# Interface replacements in a minibinder against a methylated-DNA–[protein]-cysteine S-methyltransferase

The starting design was a 68-residue minibinder, modelled with two helices and their connecting loop against a methylated-DNA–[protein]-cysteine S-methyltransferase from Chromatiaceae. All structures and effects described here are computed predictions, unverified by experiment.

Target sequence: MPQTLIETPIGSIAIHWVGETLTGVDLDPPTASADAGSETMPSAIRQQLTAYFEQTSAGFDLPVELVGTDFQQRVWAELRRIPSGETRTYGEIARQLGSAPRAVGQACRANPCPIVVPCHRVVAVNGLGGFSGDTSGRKLDVKRWLLAHEARKPRPRSEQAIESDPLPEHPRGLFHDAV

Starting binder sequence: QSLSEMFKEIGKMLEEFDIEFDDDYREIQYVFRLILFEPKPSKKLKRKFRKRYRSLLKKLREKIRERQ

Predicted complex (target, then binder):
């Protein structure tokens, strides 16, 4: 299946689609990207991803097709209801679904479309919890970046006088000593 | 057994036995997605799915035995 690589503040990510429907986001695409496919990414997907990275409050209104179990589908649907700038705990989602926090965490780990399906917005009571990825902790750095990015209030066009302090430029300060 | 039934079986085993959804699961999920969205999926792609399914099923059965 063809993919499109896009450059973002969190690195190069791969976008997968069929027709107008988003089917996957890969946060760690292969470095052999010269054969990224010949199809043009749908403009709605491109525009909304661009708006997300340039404006922290833009929601996603995209058709998605998420391949998973019935329970995974229920979890991912609840994730999409979490607004940018907000978080939920694994326990809160689990209670809403009649399940357990670990089961919710596993469904988050299986998320085929991170960012657009915002599994990074689900956190542990005592900290970030996990994030989809390898055991190196790089995915946790991405989770921190996404949350920090989303905590920045967007500036309404008519309300510039209430703009809060600017978001830190890429959260290198938060992760500087971790590398 | 259909490819859809095979894929759902893997997911249900992971859920039922509380086994981590790892890179092997993500790969079979990706391959199954390719099959679903190809108008005429190749024999090679279907063989790739079945090979990954058998390998992952064996791995999961071993993990389940270890917990007993």
């Amino acid at each position: 299946m063809p993919q499109t690589l896009i450059e973002t503040p969190i690195g190069s990510i791969a976008i997968h689609w069929v027709g107008e429907t988003l089917t996957g986001v890969d946060l760690d695409p292969p470095t052999a990207s010269a054969d990224a496919g010949s199809e043009t990414m749908p403009s709605a997907i491109r525009q909304q991803l661009t708006a997300y990275f340039e404006q922290t409050s833009a929601g996603f209104d995209l058709p998605v097709e998420l391949v998973g179990t019935d329970f995974q589908q229920r979890v991912w649907a609840e994730l999409r209801r979490i607004p940018s700038g907000e978080t939920r705990t694994y326990g809160e989602i689990a209670r809403q679904l009649g399940s357990a926090p670990r089961a919710v965490g596993q469904a988050c780990r299986a998320n085929p479309c991170p960012i657009v399906v915002p599994c990074h917005r689900v956190v542990a009571v005592n900290g970030l919890g996990g994030f989809s990825g390898d055991t190196s902790g790089r995915k946790l750095d991405v989770k921190r970046w996404l949350l920090a990015h989303e905590a920045r209030k967007p500036r309404p066009r008519s309300e510039q006088a209430i703009e809060s302090d600017p978001l830190p430029e890429h959260p290198r300060g938060l992760f500087h000593d971790a590398v | 057994q259909s490819l859809s039934e095979m894929f759902k079986e893997i997911g249900k085993m992971l859920e039922e036995f509380d086994i981590e959804f790892d890179d092997d699961y993500r790969e079979i999920q990706y391959v199954f997605r390719l099959i679903l969205f190809e108008p005429k999926p190749s024999k090679k792609l279907k063989r790739k799915f079945r090979k990954r399914y058998r390998s992952l099923l064996k791995k999961l059965r071993e993990k389940i035995r270890e917990r007993q």

Helix 1 of the binder lay along the target segment from Val67 to Phe71. The connecting loop faced target Arg102, Gln106 and Arg109, and helix 2 ran from target Ala110 past Val67 to a patch formed by Met1, Val18, Thr23 and Glu65. Each round applied replacements to the current lead, initially the starting design, and was judged against it. Below, target residues are labelled as such, and all others belong to the binder.

## Helix 1, the connecting loop and their neighbors

Round 1 tested Glu15Thr in helix 1, where the glutamate hydrogen-bonded to target Thr69 and lay against that residue and Phe71. The Glu15Thr variant was predicted to bind less strongly. Its placement was too uncertain to assign contacts. Threonine is shorter and less suited to a helix, and either property may have mattered.

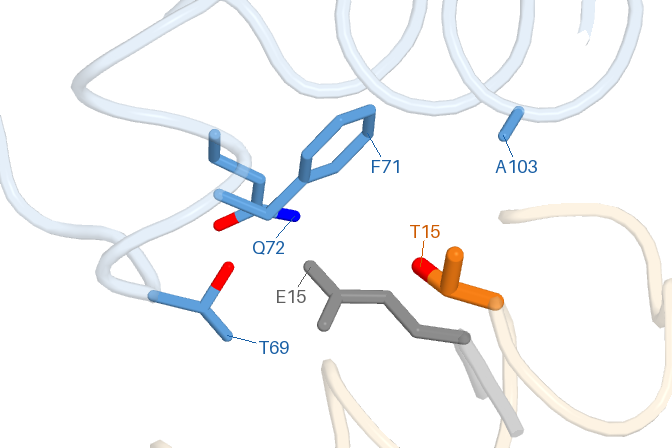
Glu15Thr near target Thr69, Phe71 and Gln72, with the old side chain in gray, the new one in orange and target residues in blue. Throughout, dashed lines are the polar contacts of just the one model drawn; only those that persist from model to model count as bonds in the text.

Round 2 combined Glu20Gln + Tyr25Leu + Phe32Lys. Glu20 formed a salt bridge with target Arg109, Tyr25 hydrogen-bonded to target Gln72, and Phe32 covered target Val67. Predicted binding after these replacements deteriorated sharply, and no reliable arrangement emerged. The set removed a negative charge and a hydroxyl while placing a charge beside a nonpolar residue, and these effects could not be separated.

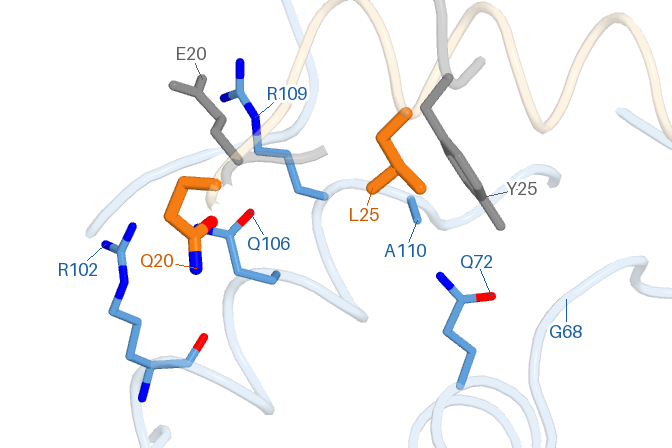
Glu20Gln and Tyr25Leu, overlaid on the lead's pose, near target Gln72, Gln106 and Arg109.

Round 3 introduced Phe21Ser + Arg26Gln. Phe21 rested against target Gln106 and Ala110, with backbone hydrogen bonds to target Gln106 and Arg109, while Arg26 bonded to the backbone of target Arg109. Applied to the current lead, the pair was predicted to disfavor binding strongly. The model could not place the variant with confidence. Lost nonpolar bulk or a shorter, uncharged donor may have been responsible.

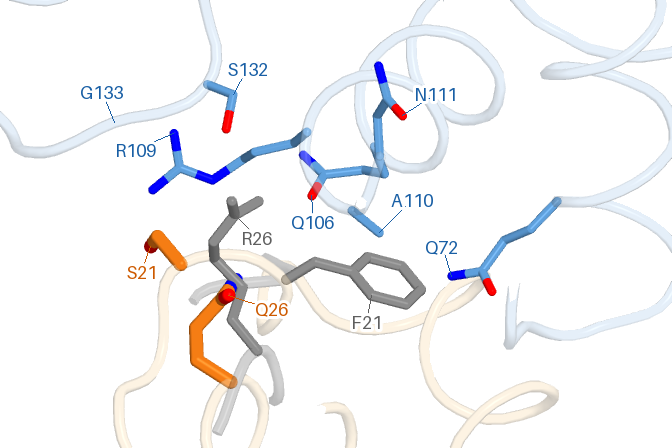
Phe21Ser and Arg26Gln, overlaid on the lead's pose, near target Gln106, Arg109 and Ala110.

Round 4 examined Asp18Ser + Gln29Val. Asp18 paired with the charge of target Arg102, and Gln29 hydrogen-bonded to the backbones of target Val67 and Ala110. Within the binder, this change greatly decreased the computed affinity and left the pose unresolved. Serine cannot form a salt bridge and a valine side chain cannot hydrogen-bond, so either loss was a plausible cause.

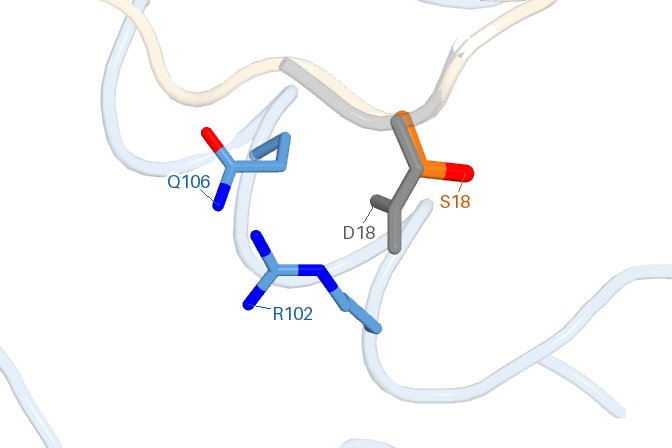
Asp18Ser, overlaid on the lead's pose, beside target Arg102 and Gln106.

Round 5 comprised Glu15Gln + Asp18Gln + Leu34Asn, at positions contacting target Thr69 and Phe71, Arg102, and Met1, respectively. The variant was expected to bind much less strongly, and its contacts could not be established. Two acids had been neutralized and a hydrophobic partner for the methionine made polar, with no way to apportion the effect.

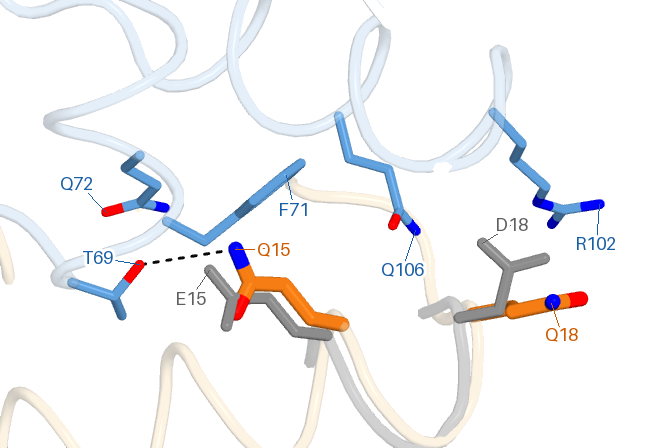
Glu15Gln and Asp18Gln near target Thr69, Phe71 and Arg102.

Round 6 tested Asp18Ala + Glu20Asp + Phe37Leu. The two acids engaged target Arg102 and Arg109, and Phe37 lay across target Met1, Val18, Thr23 and Glu65. Modelled binding after these replacements deteriorated, with no dependable pose. All three side chains became smaller, which may have left both arginines and the patch less well engaged.

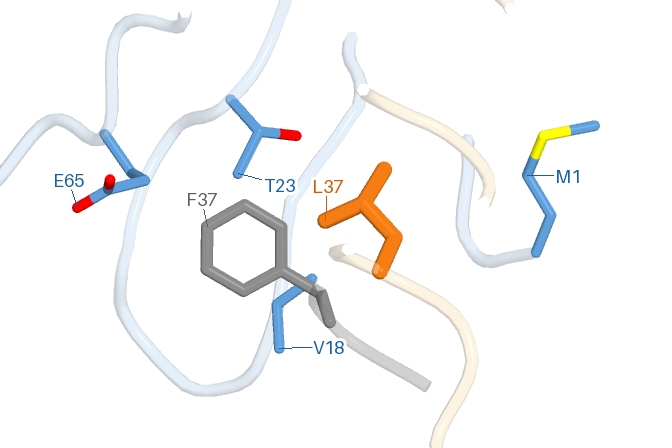
Phe37Leu beside target Met1, Val18, Thr23 and Glu65.

Round 7 applied Glu15Lys + Phe21Tyr + Phe32Leu. The original residues met target Thr69 and Phe71, Gln106 and Ala110, and Val67, respectively. In the current lead, this set was expected to disfavor binding heavily. The variant's position remained uncertain. Charge reversal at position 15 was the most drastic chemical change, but it was not tested alone.

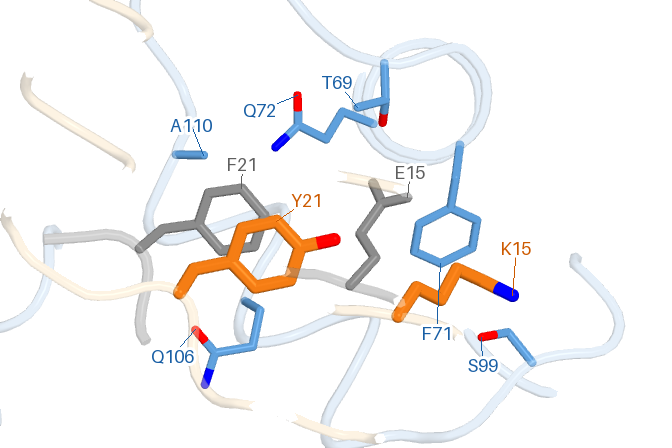
Phe21Tyr and Glu15Lys near target Thr69, Phe71, Gln106 and Ala110.

## Helix 2 and the surfaces beneath it

Round 8 combined Phe21Leu + Arg33Met + Phe37Ile. Phe21 contacted target Gln106 and Ala110, and Phe37 the patch around target Val18. Arg33 lay along target Thr23 and Val67 and bonded to the backbone of the former. The change decreased the binder's predicted affinity, and no trustworthy complex was obtained. Methionine lacks arginine's hydrogen-bond donors and isoleucine lacks the flat ring, either of which could have contributed.

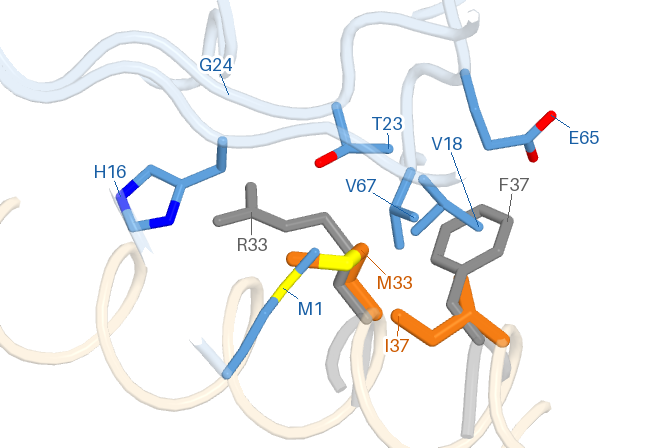
Arg33Met and Phe37Ile near target Met1, Val18, Thr23 and Val67.

Round 9 tested Asp22Ile at the start of helix 2, where the aspartate had no persistent target contact. The Asp22Ile variant was predicted to bind more strongly, and it became the current lead. Ile22 settled against target Arg109 and Ala110, suggesting that the alanine and the aliphatic part of the arginine offered a useful nonpolar surface. Phe7 also reached target Gly68, and the backbones of Phe17 and Asp18 bonded to target Gln106. Meanwhile Glu15 lost contact with target Thr69, and Phe21 with target Ala110.

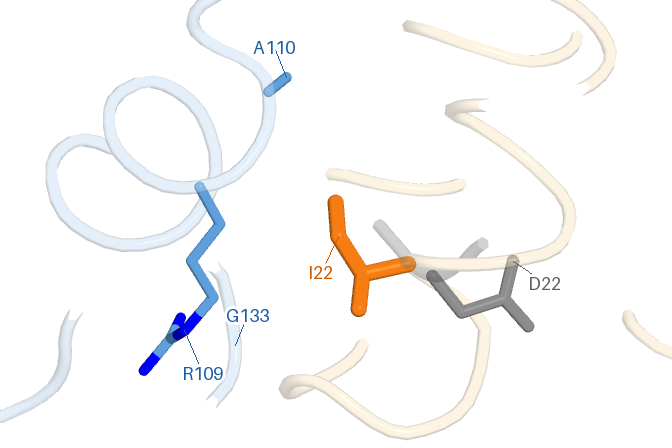
Asp22Ile beside target Arg109, Ala110 and Gly133.

Round 10 introduced Tyr25Gln + Arg33Gln. In the new lead, Tyr25 bonded to target Gln72 and also touched target Ala110, while Arg33 lay against target Met1, Thr23 and Val67. Computed binding after the two replacements deteriorated greatly, without a credible pose. Glutamine can hydrogen-bond, but may have lacked the surface or reach of the residues it replaced.

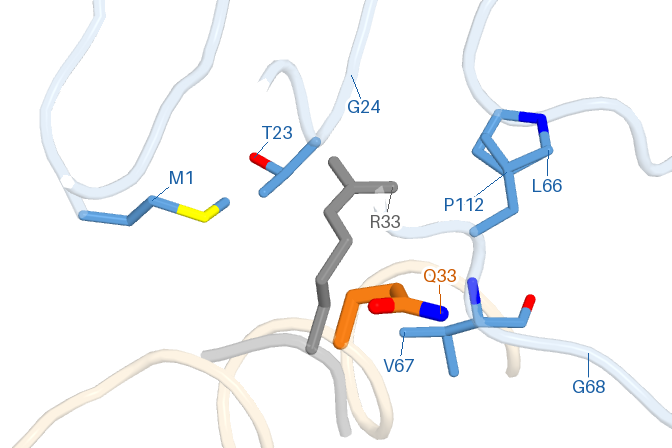
Arg33Gln, overlaid on the lead's pose, near target Met1, Thr23 and Val67.

Round 11 examined Leu36Phe + Phe37His. Leu36 touched target Val67, and Phe37 touched target Val18, Thr23 and Glu65. Applied to the current lead, the pair was predicted to disfavor binding. Phe36 met target Glu65 instead of the valine, whereas His37 kept the same partners. The lost valine contact or the more polar ring beside target Val18 could explain the decline.

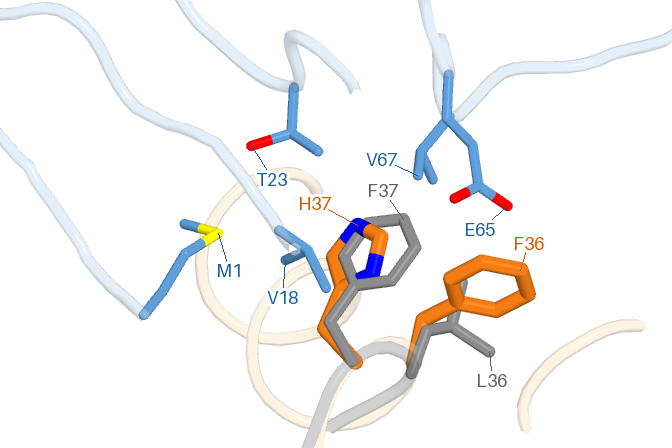
Phe37His and Leu36Phe near target Val18, Thr23, Glu65 and Val67.

Round 12 comprised Gly11Gln + Gln29Lys + Phe37Leu. Gly11 only grazed target Thr69, Gln29 bonded to the backbones of target Val67 and Ala110, and Phe37 covered target Val18, Thr23 and Glu65. This change greatly decreased the modelled affinity, and the binder could not be reliably positioned. Crowding at position 11, loss of the amide at 29 and loss of the ring at 37 were all possible causes.

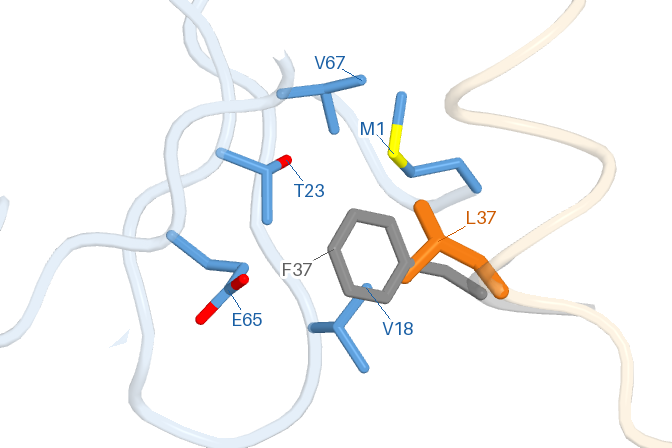
Phe37Leu, overlaid on the lead's pose, near target Met1, Val18, Thr23 and Glu65.

## Contacts around target Val67, Thr69 and the Arg102–Ala110 helix

Round 13 tested Lys8Gln + Arg26Lys + Phe32Leu. Lys8 brushed target Thr69, Arg26 bonded to the backbone of target Arg109, and Phe32 contacted target Val67. The variant was expected to bind more strongly, and all three replacements were carried forward. Gln8 lay against target Thr69 and bonded to the backbone of target Asp70, while Lys26 and Leu32 preserved their predecessors' contacts. Gln29 gained a close contact with target Val67 as Leu36 lost one. The new polar anchor in helix 1 may have helped, although no replacement was isolated.

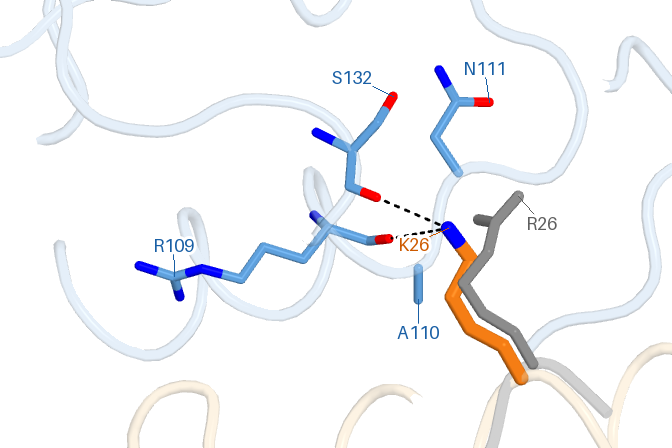
Arg26Lys near target Arg109, Ala110, Asn111 and Ser132.

Round 14 applied Phe7Tyr + Gln8Lys + Phe37Leu. Phe7 rested on target Val67 and Gly68, Gln8 engaged target Thr69 and Asp70, and Phe37 spanned target Met1, Val18, Thr23, Glu65 and Val67. Predicted binding after these replacements deteriorated severely, leaving no well-defined pose. An added hydroxyl near the valine, removal of the amide or reduced coverage of the patch might each have played a part.

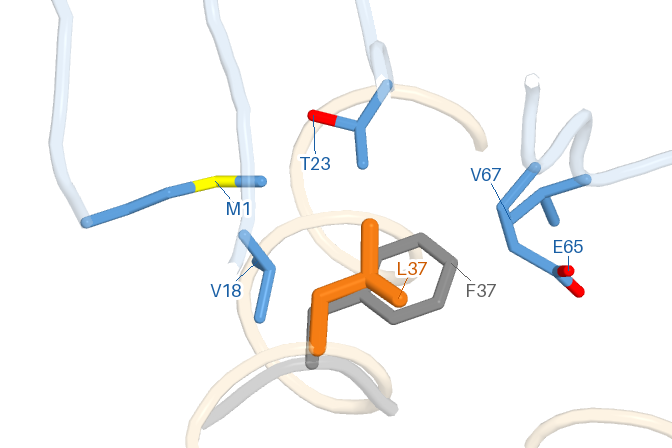
Phe37Leu near target Met1, Val18, Thr23, Glu65 and Val67.

Round 15 combined Leu14Tyr + Gln29Arg. The Leu14 backbone bonded to target Gln106, and Gln29 bridged the backbones of target Val67 and Ala110. Applied to the current lead, the pair was expected to disfavor binding strongly. Tyr14 made only marginal contact with target Gln106. Arg29 touched target Val67 and Pro112 and kept the bond to target Ala110, but lost the bond to the valine. Although Glu15 regained its bond to target Thr69, Ile22 and Tyr25 both drew away from target Ala110, and Tyr25 lost its packing against target Gln72. The larger side chains may have pried this region apart.

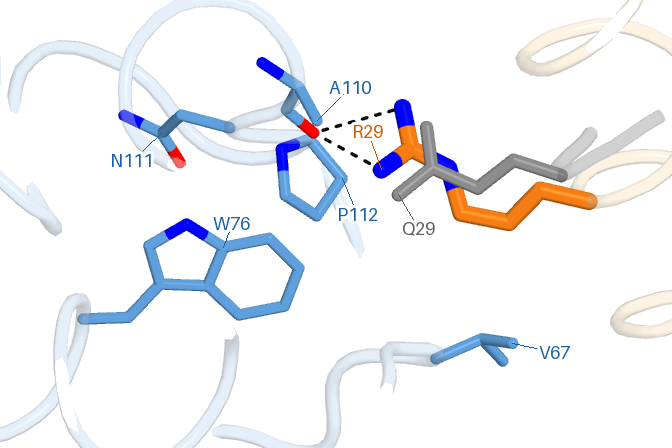
Gln29Arg near target Val67, Trp76, Ala110 and Pro112.

Round 16 tested Glu16Asp, at a position in slight contact with target Arg102. The change did not appreciably alter the computed affinity and was not retained. Asp16 remained at the fringe of the arginine, consistent with a peripheral position, although Arg33 no longer lay against target Thr23.

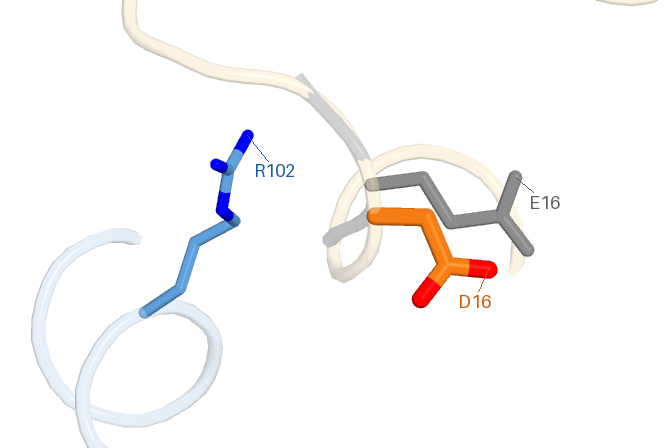
Glu16Asp beside target Arg102.

Round 17 introduced Glu9Gln + Phe21Leu, neither position having a stable target contact in the current lead. The variant was predicted to bind more strongly and became the lead. Neither new side chain held a contact either. Elsewhere, Gln8 bonded to the backbone of target Gly68 and Glu15 re-engaged target Thr69, while the backbone bonds from Leu14, Phe17 and Asp18 to target Gln106 disappeared. The effect was presumably indirect, and the contacts did not explain it.

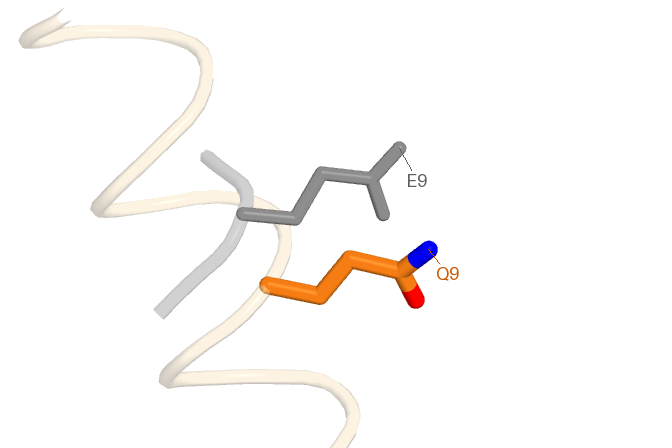
Glu9Gln, with no target residue close enough to be drawn.

## The resulting interface

The best design carried Lys8Gln + Glu9Gln + Phe21Leu + Asp22Ile + Arg26Lys + Phe32Leu. It was predicted to bind far better than the starting design, with a confidently modelled interface.

Final binder sequence: QSLSEMFQQIGKMLEEFDIELIDDYKEIQYVLRLILFEPKPSKKLKRKFRKRYRSLLKKLREKIRERQ

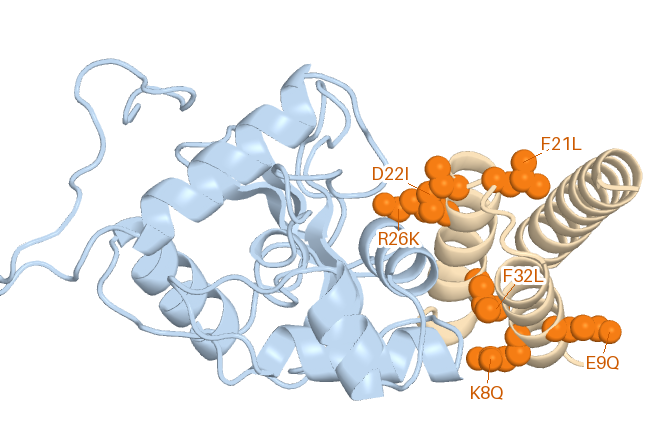
The final complex, with the target in pale blue, the binder in pale orange and side chains that differ from the start as orange spheres.

The predictions favored nonpolar coverage combined with hydrogen bonds to the target's backbone. The clearest single gain came from a hydrophobic side chain at binder position 22, against target Arg109 and Ala110. Nearby, Tyr25 supplied a ring and a hydroxyl for target Gln72, and lysine or arginine at 26 supplied a donor for the target Arg109 backbone. Gln29 bridged the backbones of target Val67 and Ala110, with Phe7 and Leu32 covering the valine. The long Arg33 and the hydrophobic Leu34 and Phe37 occupied the patch around target Met1 and Thr23. Polar Gln8 and Glu15 held the target Gly68–Phe71 segment, and acids at 18 and 20 matched target Arg102 and Arg109.

The predictions argued against threonine at 15 and, less directly, against neutralizing the loop acids or replacing Tyr25, Gln29, Arg33 or Phe37. Those latter positions were changed only in combinations, so their individual importance remained inferred. Such evidence calls for care, since Phe21Leu and Phe32Leu each appeared in a variant predicted to bind more weakly before entering the best design.